Biochemist: This site on an ANTAR domain-containing protein from Cryobacterium mixes greasy helical surface with acidic and basic side chains. How can a nanobody cover the one while accommodating the others?

The target: MCGACGATVYPDPVMGNEHTLRNRILVAQTVSAVYAGLPGAPRISALAAGWSVTSATGSISLCQTVADIWRALPVGSASVLQQALEMRALAEEPSGLSVRVVALGLDLTRQRLLAGTPR

The starting nanobody: QVQLVESGGGLVQAGDSLRLSCAASGRTIIVYDMGWFRQAPGKERERVASIGPFPGRTDYADSVKGRFTISRDNAKRTLYLQMNTLKPEDTAVYYCAASKNGRIDYWGQGTQVTVSS

A model of the two together, with the target as the first chain:
Amino acid sequence: MCGACGATVYPDPVMGNEHTLRNRILVAQTVSAVYAGLPGAPRISALAAGWSVTSATGSISLCQTVADIWRALPVGSASVLQQALEMRALAEEPSGLSVRVVALGLDLTRQRLLAGTPR
Amino acid sequence: QVQLVESGGGLVQAGDSLRLSCAASGRTIIVYDMGWFRQAPGKERERVASIGPFPGRTDYADSVKGRFTISRDNAKRTLYLQMNTLKPEDTAVYYCAASKNGRIDYWGQGTQVTVSS
């Protein structure tokens, strides 16, 4: 039992005050769309309090935040995933939930690609 | 292609606040990391603050932590720097920058900030 379990009541920065089932479904759909053209697409299902992520090999992760979803997913080639995330971000409404979901994924993926940051 | 235009610089007194803005052309800016850099006379350009496409990922130079706040509004394609408790050593030309692959792809023209004692 982690001490951070009490912290699970903190708002998800992506979801904000929008923790409805409808919005959890939208999140699952958005993440799935990023992986639609990539091998090993996961299954992402909205739950009453979060999401489940089932990998292509059948492993299941329970996720409480959008960041947890992204962390449970394979990166594969980080540059290929970054391109997929960029394409999806440009396809989304600039101020909506879906673009925030993709932007977080892009942040996390880009951190893995960091090399030669300006001093 | 992206163009970056800074505004909001000026002359202020030590202890004052100032807010810089950077307007970006083109909606592709939403996939870029963005940042503020500054260059004082006779010094090299230094990073002040950076922010990722998702607003929660920010980083600050130690010299400005707690005083400056970077933010962005992707719908308006605008980057901001709120500068509080300004000091004479904050005097510099401030530049907006955008980066996608670990290097700066675009720079603005700069805006002068001068802080007098």
């Amino acid at each position: 039992m982690c001490g951070a379990c009490g912290a699970t009541v903190y708002p998800d920065p992506v979801m904000g005050n929008e923790h409805t089932l409808r919005n959890r479904i939208l999140v699952a759909q958005t993440v799935s769309a990023v992986y639609a053209g990539l091998p090993g697409a996961p299954r992402i299902s909205a739950l009453a309090a979060g999401w489940s992520v089932t990998s292509a090999t059948g492993s299941i992760s329970l996720c409480q935040t959008v960041a947890d979803i992204w962390r449970a997913l394979p990166v594969g080639s980080a540059s290929v995933l970054q391109q997929a995330l960029e394409m999806r971000a440009l396809a989304e409404e600039p101020s909506g939930l879906s673009v925030r979901v993709v932007a977080l994924g892009l942040d996390l993926t880009r951190q893995r690609l960091l090399a030669g940051t300006p001093r | 292609q992206v163009q970056l235009v800074e505004s909001g610089g000026g002359l202020v007194q030590a202890g004052d606040s100032l807010r810089l803005s950077c307007a970006a052309s083109g909606r592709t800016i939403i996939v870029y990391d963005m940042g503020w850099f500054r260059q004082a006379p006779g010094k090299e350009r230094e990073r002040v603050a950076s922010i990722g496409p998702f607003p929660g990922r920010t980083d600050y130079a130690d010299s400005v932590k707690g005083r400056f706040t970077i933010s962005r509004d992707n719908a308006k394609r605008t980057l901001y720097l709120q500068m509080n408790t300004l000091k004479p050593e904050d005097t510099a030309v401030y530049y907006c920058a955008a980066s996608k692959n670990g290097r700066i792809d675009y720079w603005g023209q700069g805006t002068q900030v001068t802080v007098s004692s």

Structural biologist: The structures and binding outcomes are all computed, so they may be mistaken. Numbering runs sequentially along each chain, not by an antibody scheme. Initially, CDR1 lies against target Leu90 and Arg110, CDR2 against Ala103 and Asp107, and CDR3 against Gln82 and Glu86.

Biochemist: Each candidate mutates the best design so far. What does p.Pro53Ala + p.Arg57Ile do in CDR2?

Structural biologist: It ranks higher, and both mutations carry forward. Ala53 gives up proline's contact with target Leu106, keeps Ala103, and hydrogen-bonds to Asp107 through its backbone, plausibly using the NH that proline lacks. Ile57 still rests against Asp107, without arginine's salt bridge. Either mutation could account for the gain.

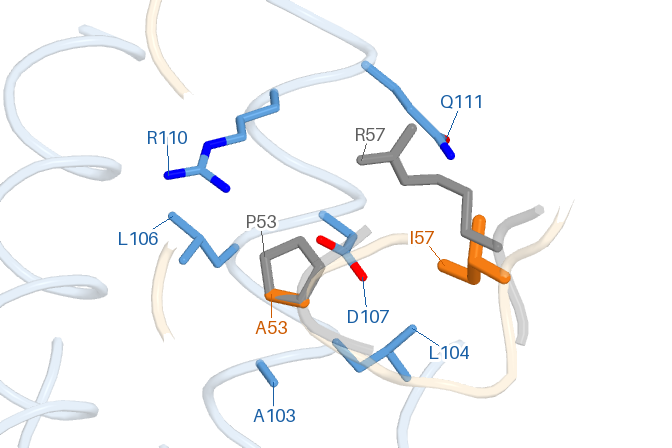
Positions of p.Pro53Ala + p.Arg57Ile near target Ala103, Leu106 and Asp107, with old side chains gray, new ones orange and target residues blue. In every panel, a dashed line is a polar contact in that particular model; the discussion ignores those that don't recur across predictions.

Biochemist: And p.Ile30Val + p.Gly52Glu?

Structural biologist: This ranks far lower, with no reliable binding geometry. Ile30 in CDR1 had covered target Leu90, while Gly52 in CDR2 grazed Asp107. Glutamate there might crowd and repel that acid.

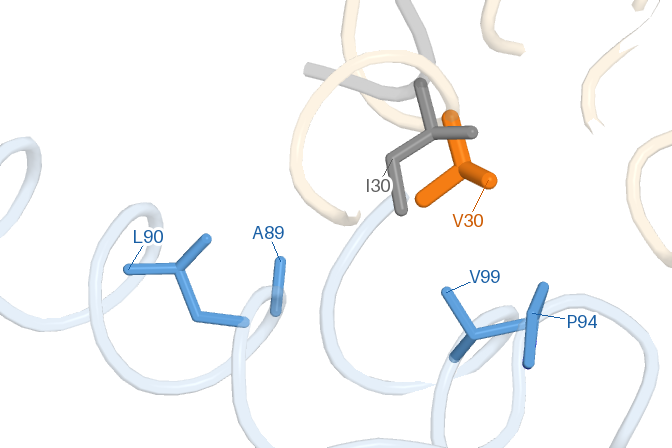
The p.Ile30Val mutation near target Ala89 and Leu90.

Biochemist: How about p.Tyr32Lys + p.Gly102Glu, in CDR1 and CDR3?

Structural biologist: Far lower too, and its placement is uncertain. Tyr32 only brushed target Arg110, and Gly102 Leu114. Such faint contacts explain little, though lysine could repel Arg110.

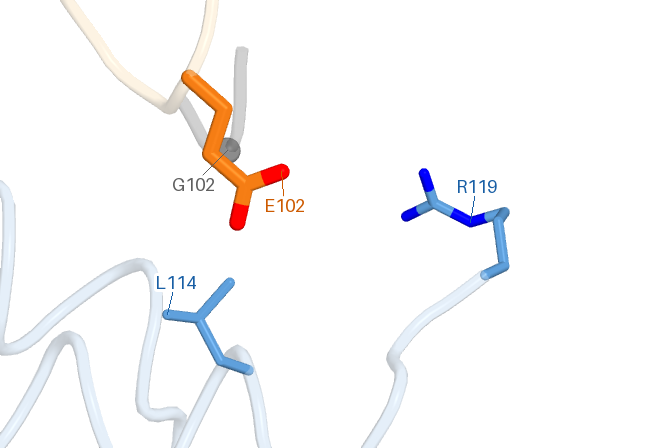
The p.Gly102Glu mutation with target Leu114 and Arg119.

Biochemist: What of p.Tyr32Gly + p.Gly52Asn?

Structural biologist: The pair ranks far lower, without a dependable model of the complex. It removes the ring near target Arg110 and adds a side chain near Asp107, either of which might alter loop shape.

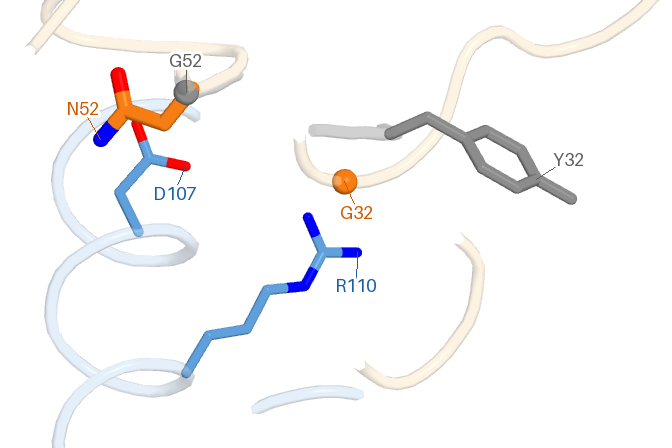
The p.Tyr32Gly + p.Gly52Asn variant laid onto the earlier pose, near target Asp107 and Arg110.

Biochemist: Within CDR1, p.Arg27Tyr + p.Val31Arg?

Structural biologist: That falls far lower, with no trustworthy pose. Arg27 was marginal on target Leu90, but Val31 nestled among Glu86, Leu90 and Leu106, its backbone hydrogen-bonded to Arg110. Arginine is probably too long and polar for that niche.

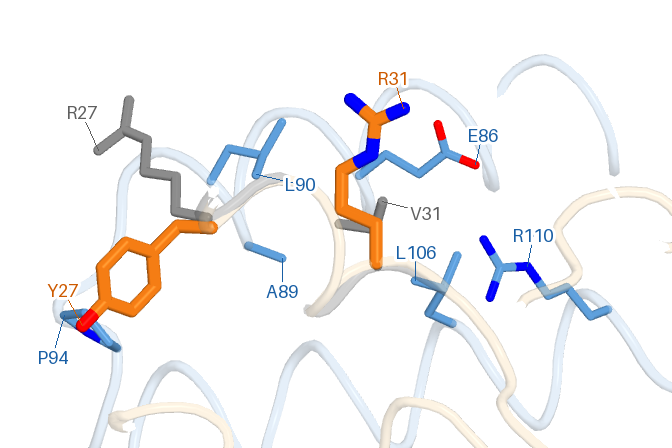
The p.Arg27Tyr + p.Val31Arg variant laid onto the earlier pose, near target Glu86, Leu90 and Arg110.

Biochemist: How does p.Val31Leu + p.Lys100Arg fare?

Structural biologist: It ranks lower. Leu31 keeps valine's other contacts but loses target Leu106. In CDR3, the new arginine retains the salt bridge to target Glu86, though not lysine's snug fit against it. It gains a backbone hydrogen bond to Arg110 but brings like charges close. Poorer fit or repulsion may be responsible.

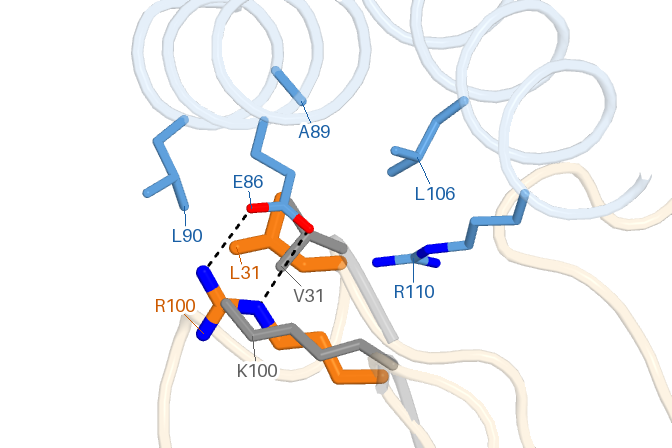
The p.Val31Leu + p.Lys100Arg mutations among target Glu86, Leu90, Leu106 and Arg110.

Biochemist: And p.Arg27Val + p.Asp33Glu, both in CDR1?

Structural biologist: The ranking is far lower, and the docking is unresolved. Asp33 had formed a salt bridge with target Arg110 while sitting near Asp107. A longer acid might worsen that repulsion, but shortening binder Arg27 could also matter.

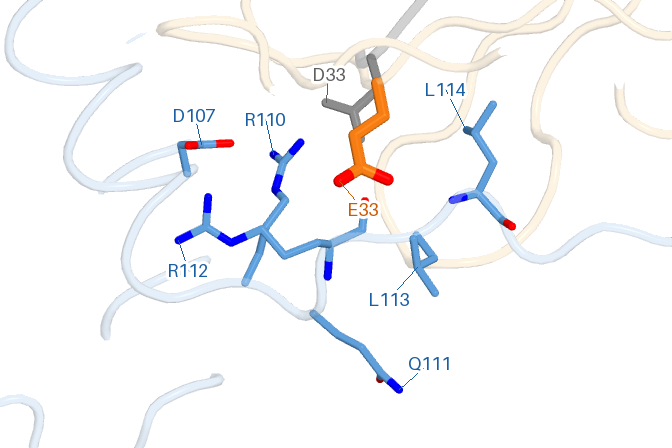
The p.Asp33Glu mutation near target Asp107 and Arg110.

Biochemist: What happens with p.Gly52Tyr + p.Ala53Met?

Structural biologist: It ranks far lower. The nanobody shifts, and Tyr52 only skims target Asp107 and Arg112. Met53 touches Ala103 and Leu106, but the backbone hydrogen bonds from binder positions 53 and 54 to Asp107 disappear, as does Val31's contact with target Leu106. Added bulk seems to displace the loop.

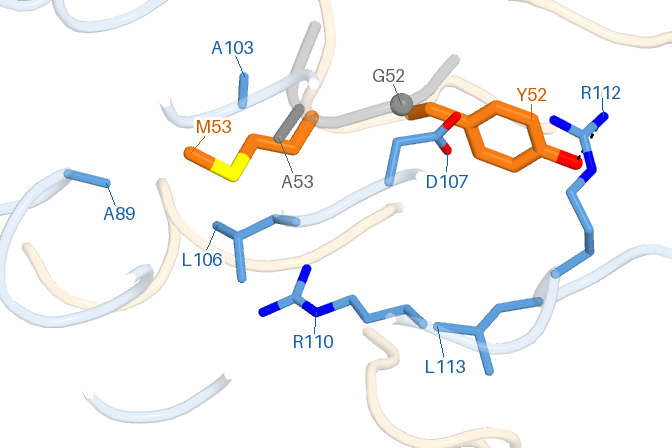
The p.Gly52Tyr + p.Ala53Met mutations near target Ala103, Leu106 and Asp107.

Biochemist: Then p.Arg27Phe + p.Phe54Val?

Structural biologist: This candidate lands far lower, with no convincing arrangement. Arg27 had little contact to lose, whereas Phe54 in CDR2 spanned target Pro13, Val14, Arg100, Ala103 and Leu104. Valine probably cannot fill that largely hydrophobic patch.

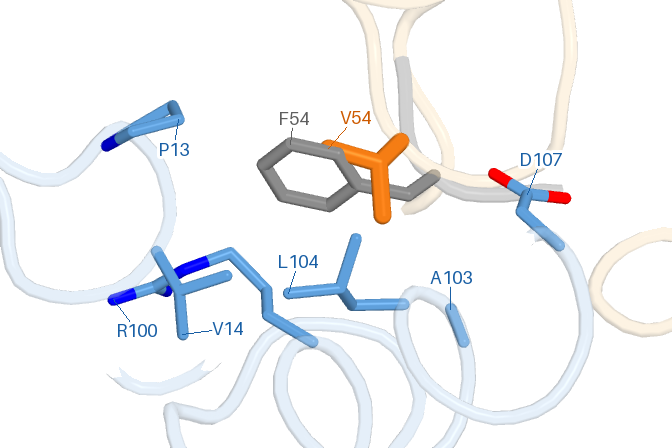
The p.Phe54Val mutation beside target Pro13, Val14 and Leu104.

Biochemist: Where does p.Thr28Leu + p.Ala53Phe come out?

Structural biologist: Far lower, and the model cannot place it securely. Thr28 in CDR1 lay against target Leu90, and Ala53 against Ala103. A ring at 53 may crowd the helix, though the leucine could share the blame.

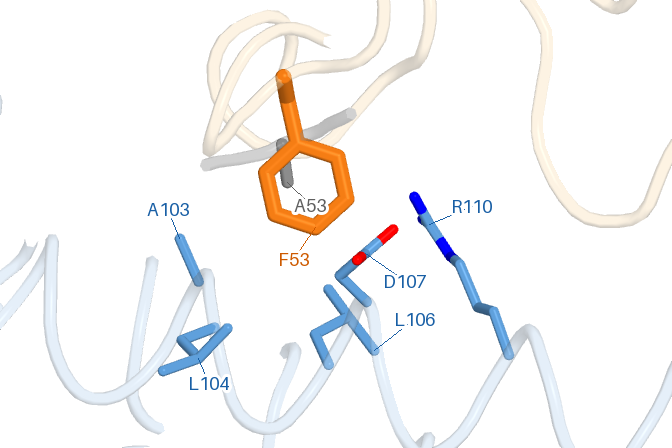
The p.Ala53Phe mutation near target Ala103 and Asp107.

Biochemist: What about p.Val31Pro + p.Phe54Leu?

Structural biologist: It ranks far lower, its binding mode undefined. Proline could distort the backbone that bonded to target Arg110, while leucine offers less surface than phenylalanine to the patch around Leu104.

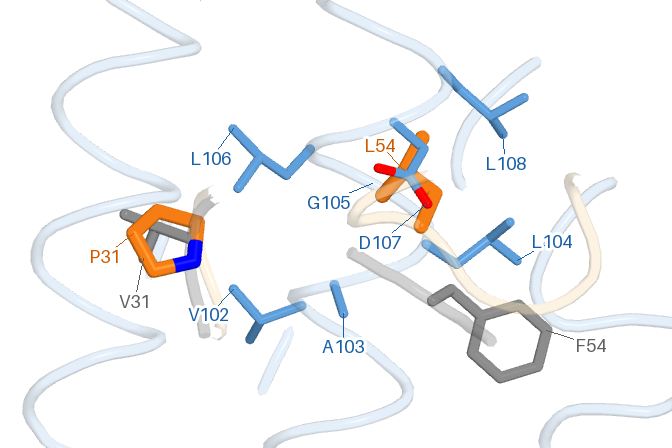
The p.Val31Pro + p.Phe54Leu variant laid onto the earlier pose, near target Ala103, Leu104 and Leu106.

Biochemist: And p.Asp33Gln + p.Lys100His?

Structural biologist: This ranks higher and becomes the best design so far. Gln33 makes only glancing contact with target Asp107 and Arg110, shedding both the repulsion and the salt bridge. His100 stays against Glu86, swaps lysine's salt bridge for a hydrogen bond, and bonds to Arg110 through its backbone. Relief of charge conflict may help, but neither mutation is isolated.

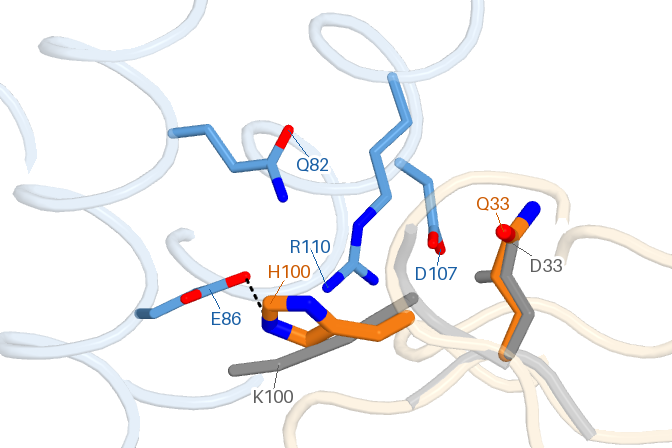
The p.Asp33Gln + p.Lys100His mutations near target Glu86, Asp107 and Arg110.

Biochemist: How does p.Pro55Glu + p.His100Lys compare?

Structural biologist: It ranks higher still, and both mutations are kept. Pro55 in CDR2 had no stable contact, whereas Glu55 forms a salt bridge with target Arg100. Binder Lys100 restores the bridge to Glu86, keeps the backbone bond to Arg110 and lies against that residue. Both complementary charge pairs may contribute.

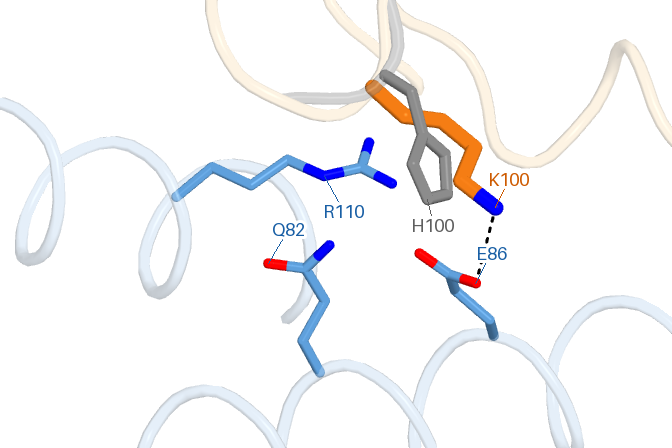
The p.His100Lys mutation with target Gln82, Glu86 and Arg110.

Biochemist: What does p.Arg27Tyr + p.Phe54Met do?

Structural biologist: It comes out lower. In the best design so far, Arg27 hydrogen-bonds to the target backbone at Leu90 and Glu92. Tyr27 loses the Leu90 bond but adds contact with Pro94. Met54 keeps phenylalanine's partners, yet Glu55's salt bridge and Ile57's contact with target Asp107 vanish. Perhaps the flexible side chain seats CDR2 less well.

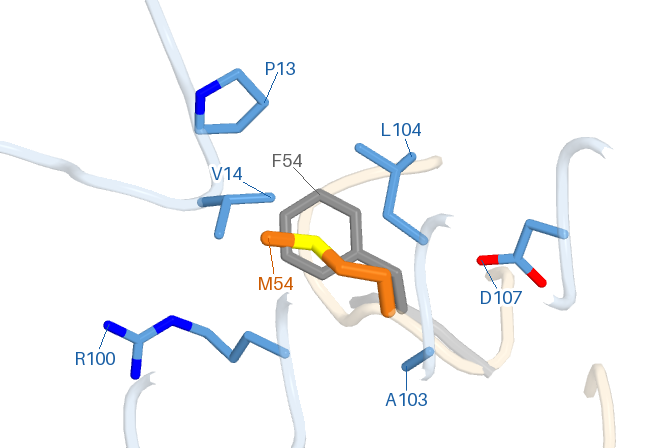
The p.Phe54Met mutation beside target Pro13, Val14 and Arg100.

Biochemist: And p.Phe54Arg + p.Ile57Thr?

Structural biologist: That ranks far lower. Arg54 loses target Pro13 and Arg100, and Glu55's salt bridge goes too. Thr57 gains a hydrogen bond to Asp107 but lacks isoleucine's contact with Leu104. A positive charge likely suits this greasy patch beside an arginine poorly.

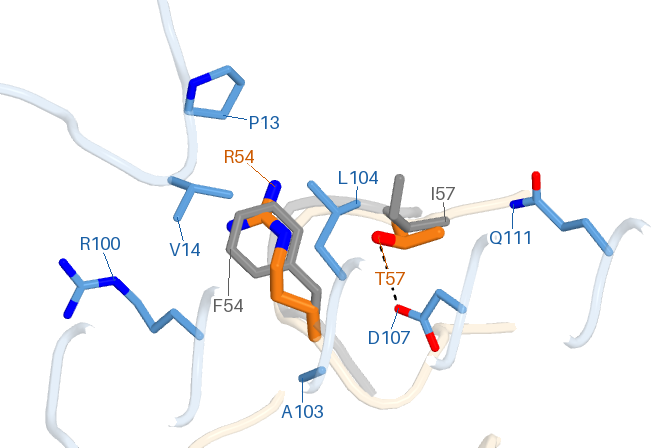
The p.Phe54Arg + p.Ile57Thr mutations near target Arg100, Leu104 and Asp107.

Biochemist: What about p.Tyr32Glu + p.Phe54Ile?

Structural biologist: It ranks far lower, and no credible complex emerges. Tyr32's slight contact with target Arg110 says little about why. Isoleucine may cover the patch around Leu104 less fully than the flat ring did.

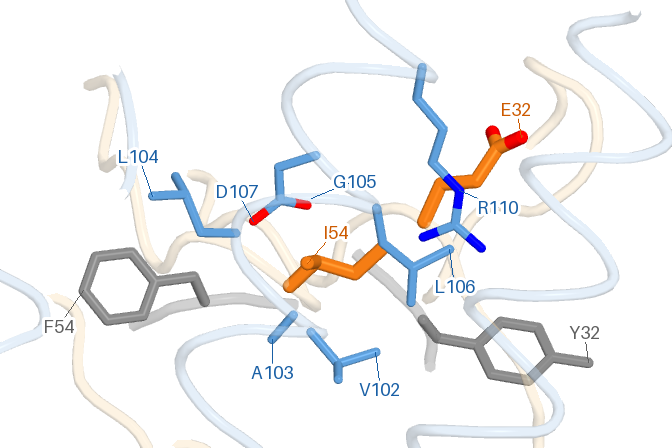
The p.Tyr32Glu + p.Phe54Ile variant laid onto the earlier pose, near target Leu104, Asp107 and Arg110.

Biochemist: Which design is best overall?

Structural biologist: The one carrying p.Asp33Gln + p.Pro53Ala + p.Pro55Glu + p.Arg57Ile, with lysine back at 100. It ranks far higher than the start, with a confidently predicted interface.

Its sequence: QVQLVESGGGLVQAGDSLRLSCAASGRTIIVYQMGWFRQAPGKERERVASIGAFEGITDYADSVKGRFTISRDNAKRTLYLQMNTLKPEDTAVYYCAASKNGRIDYWGQGTQVTVSS

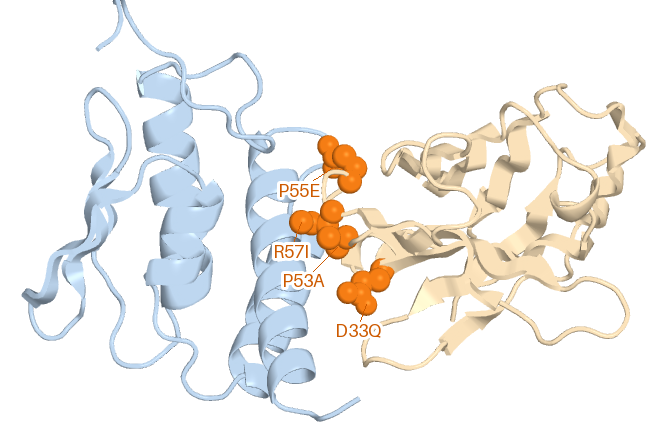
The whole final complex, target pale blue and binder pale orange, with side chains that differ from the start as orange spheres.

Biochemist: So what does this target want?

Structural biologist: The predictions favor binder Arg27, Thr28, Ile30 and a compact Val31 around target Leu90. In CDR2 they favor small residues at 52 and 53, backbone hydrogen bonds to target Asp107, an aromatic Phe54 over Pro13, Val14 and Leu104, and a hydrophobic Ile57 alongside. Binder Glu55 and Lys100 pair with target Arg100 and Glu86 respectively, while binder Asn101 hydrogen-bonds to Gln82 and neutral Gln33 sits near Asp107.

They disfavor bulk at binder positions 52 and 53, an acid at 33, and replacing Val31, Tyr32 or Phe54. Because the mutations come in pairs, each single-position preference remains an inference.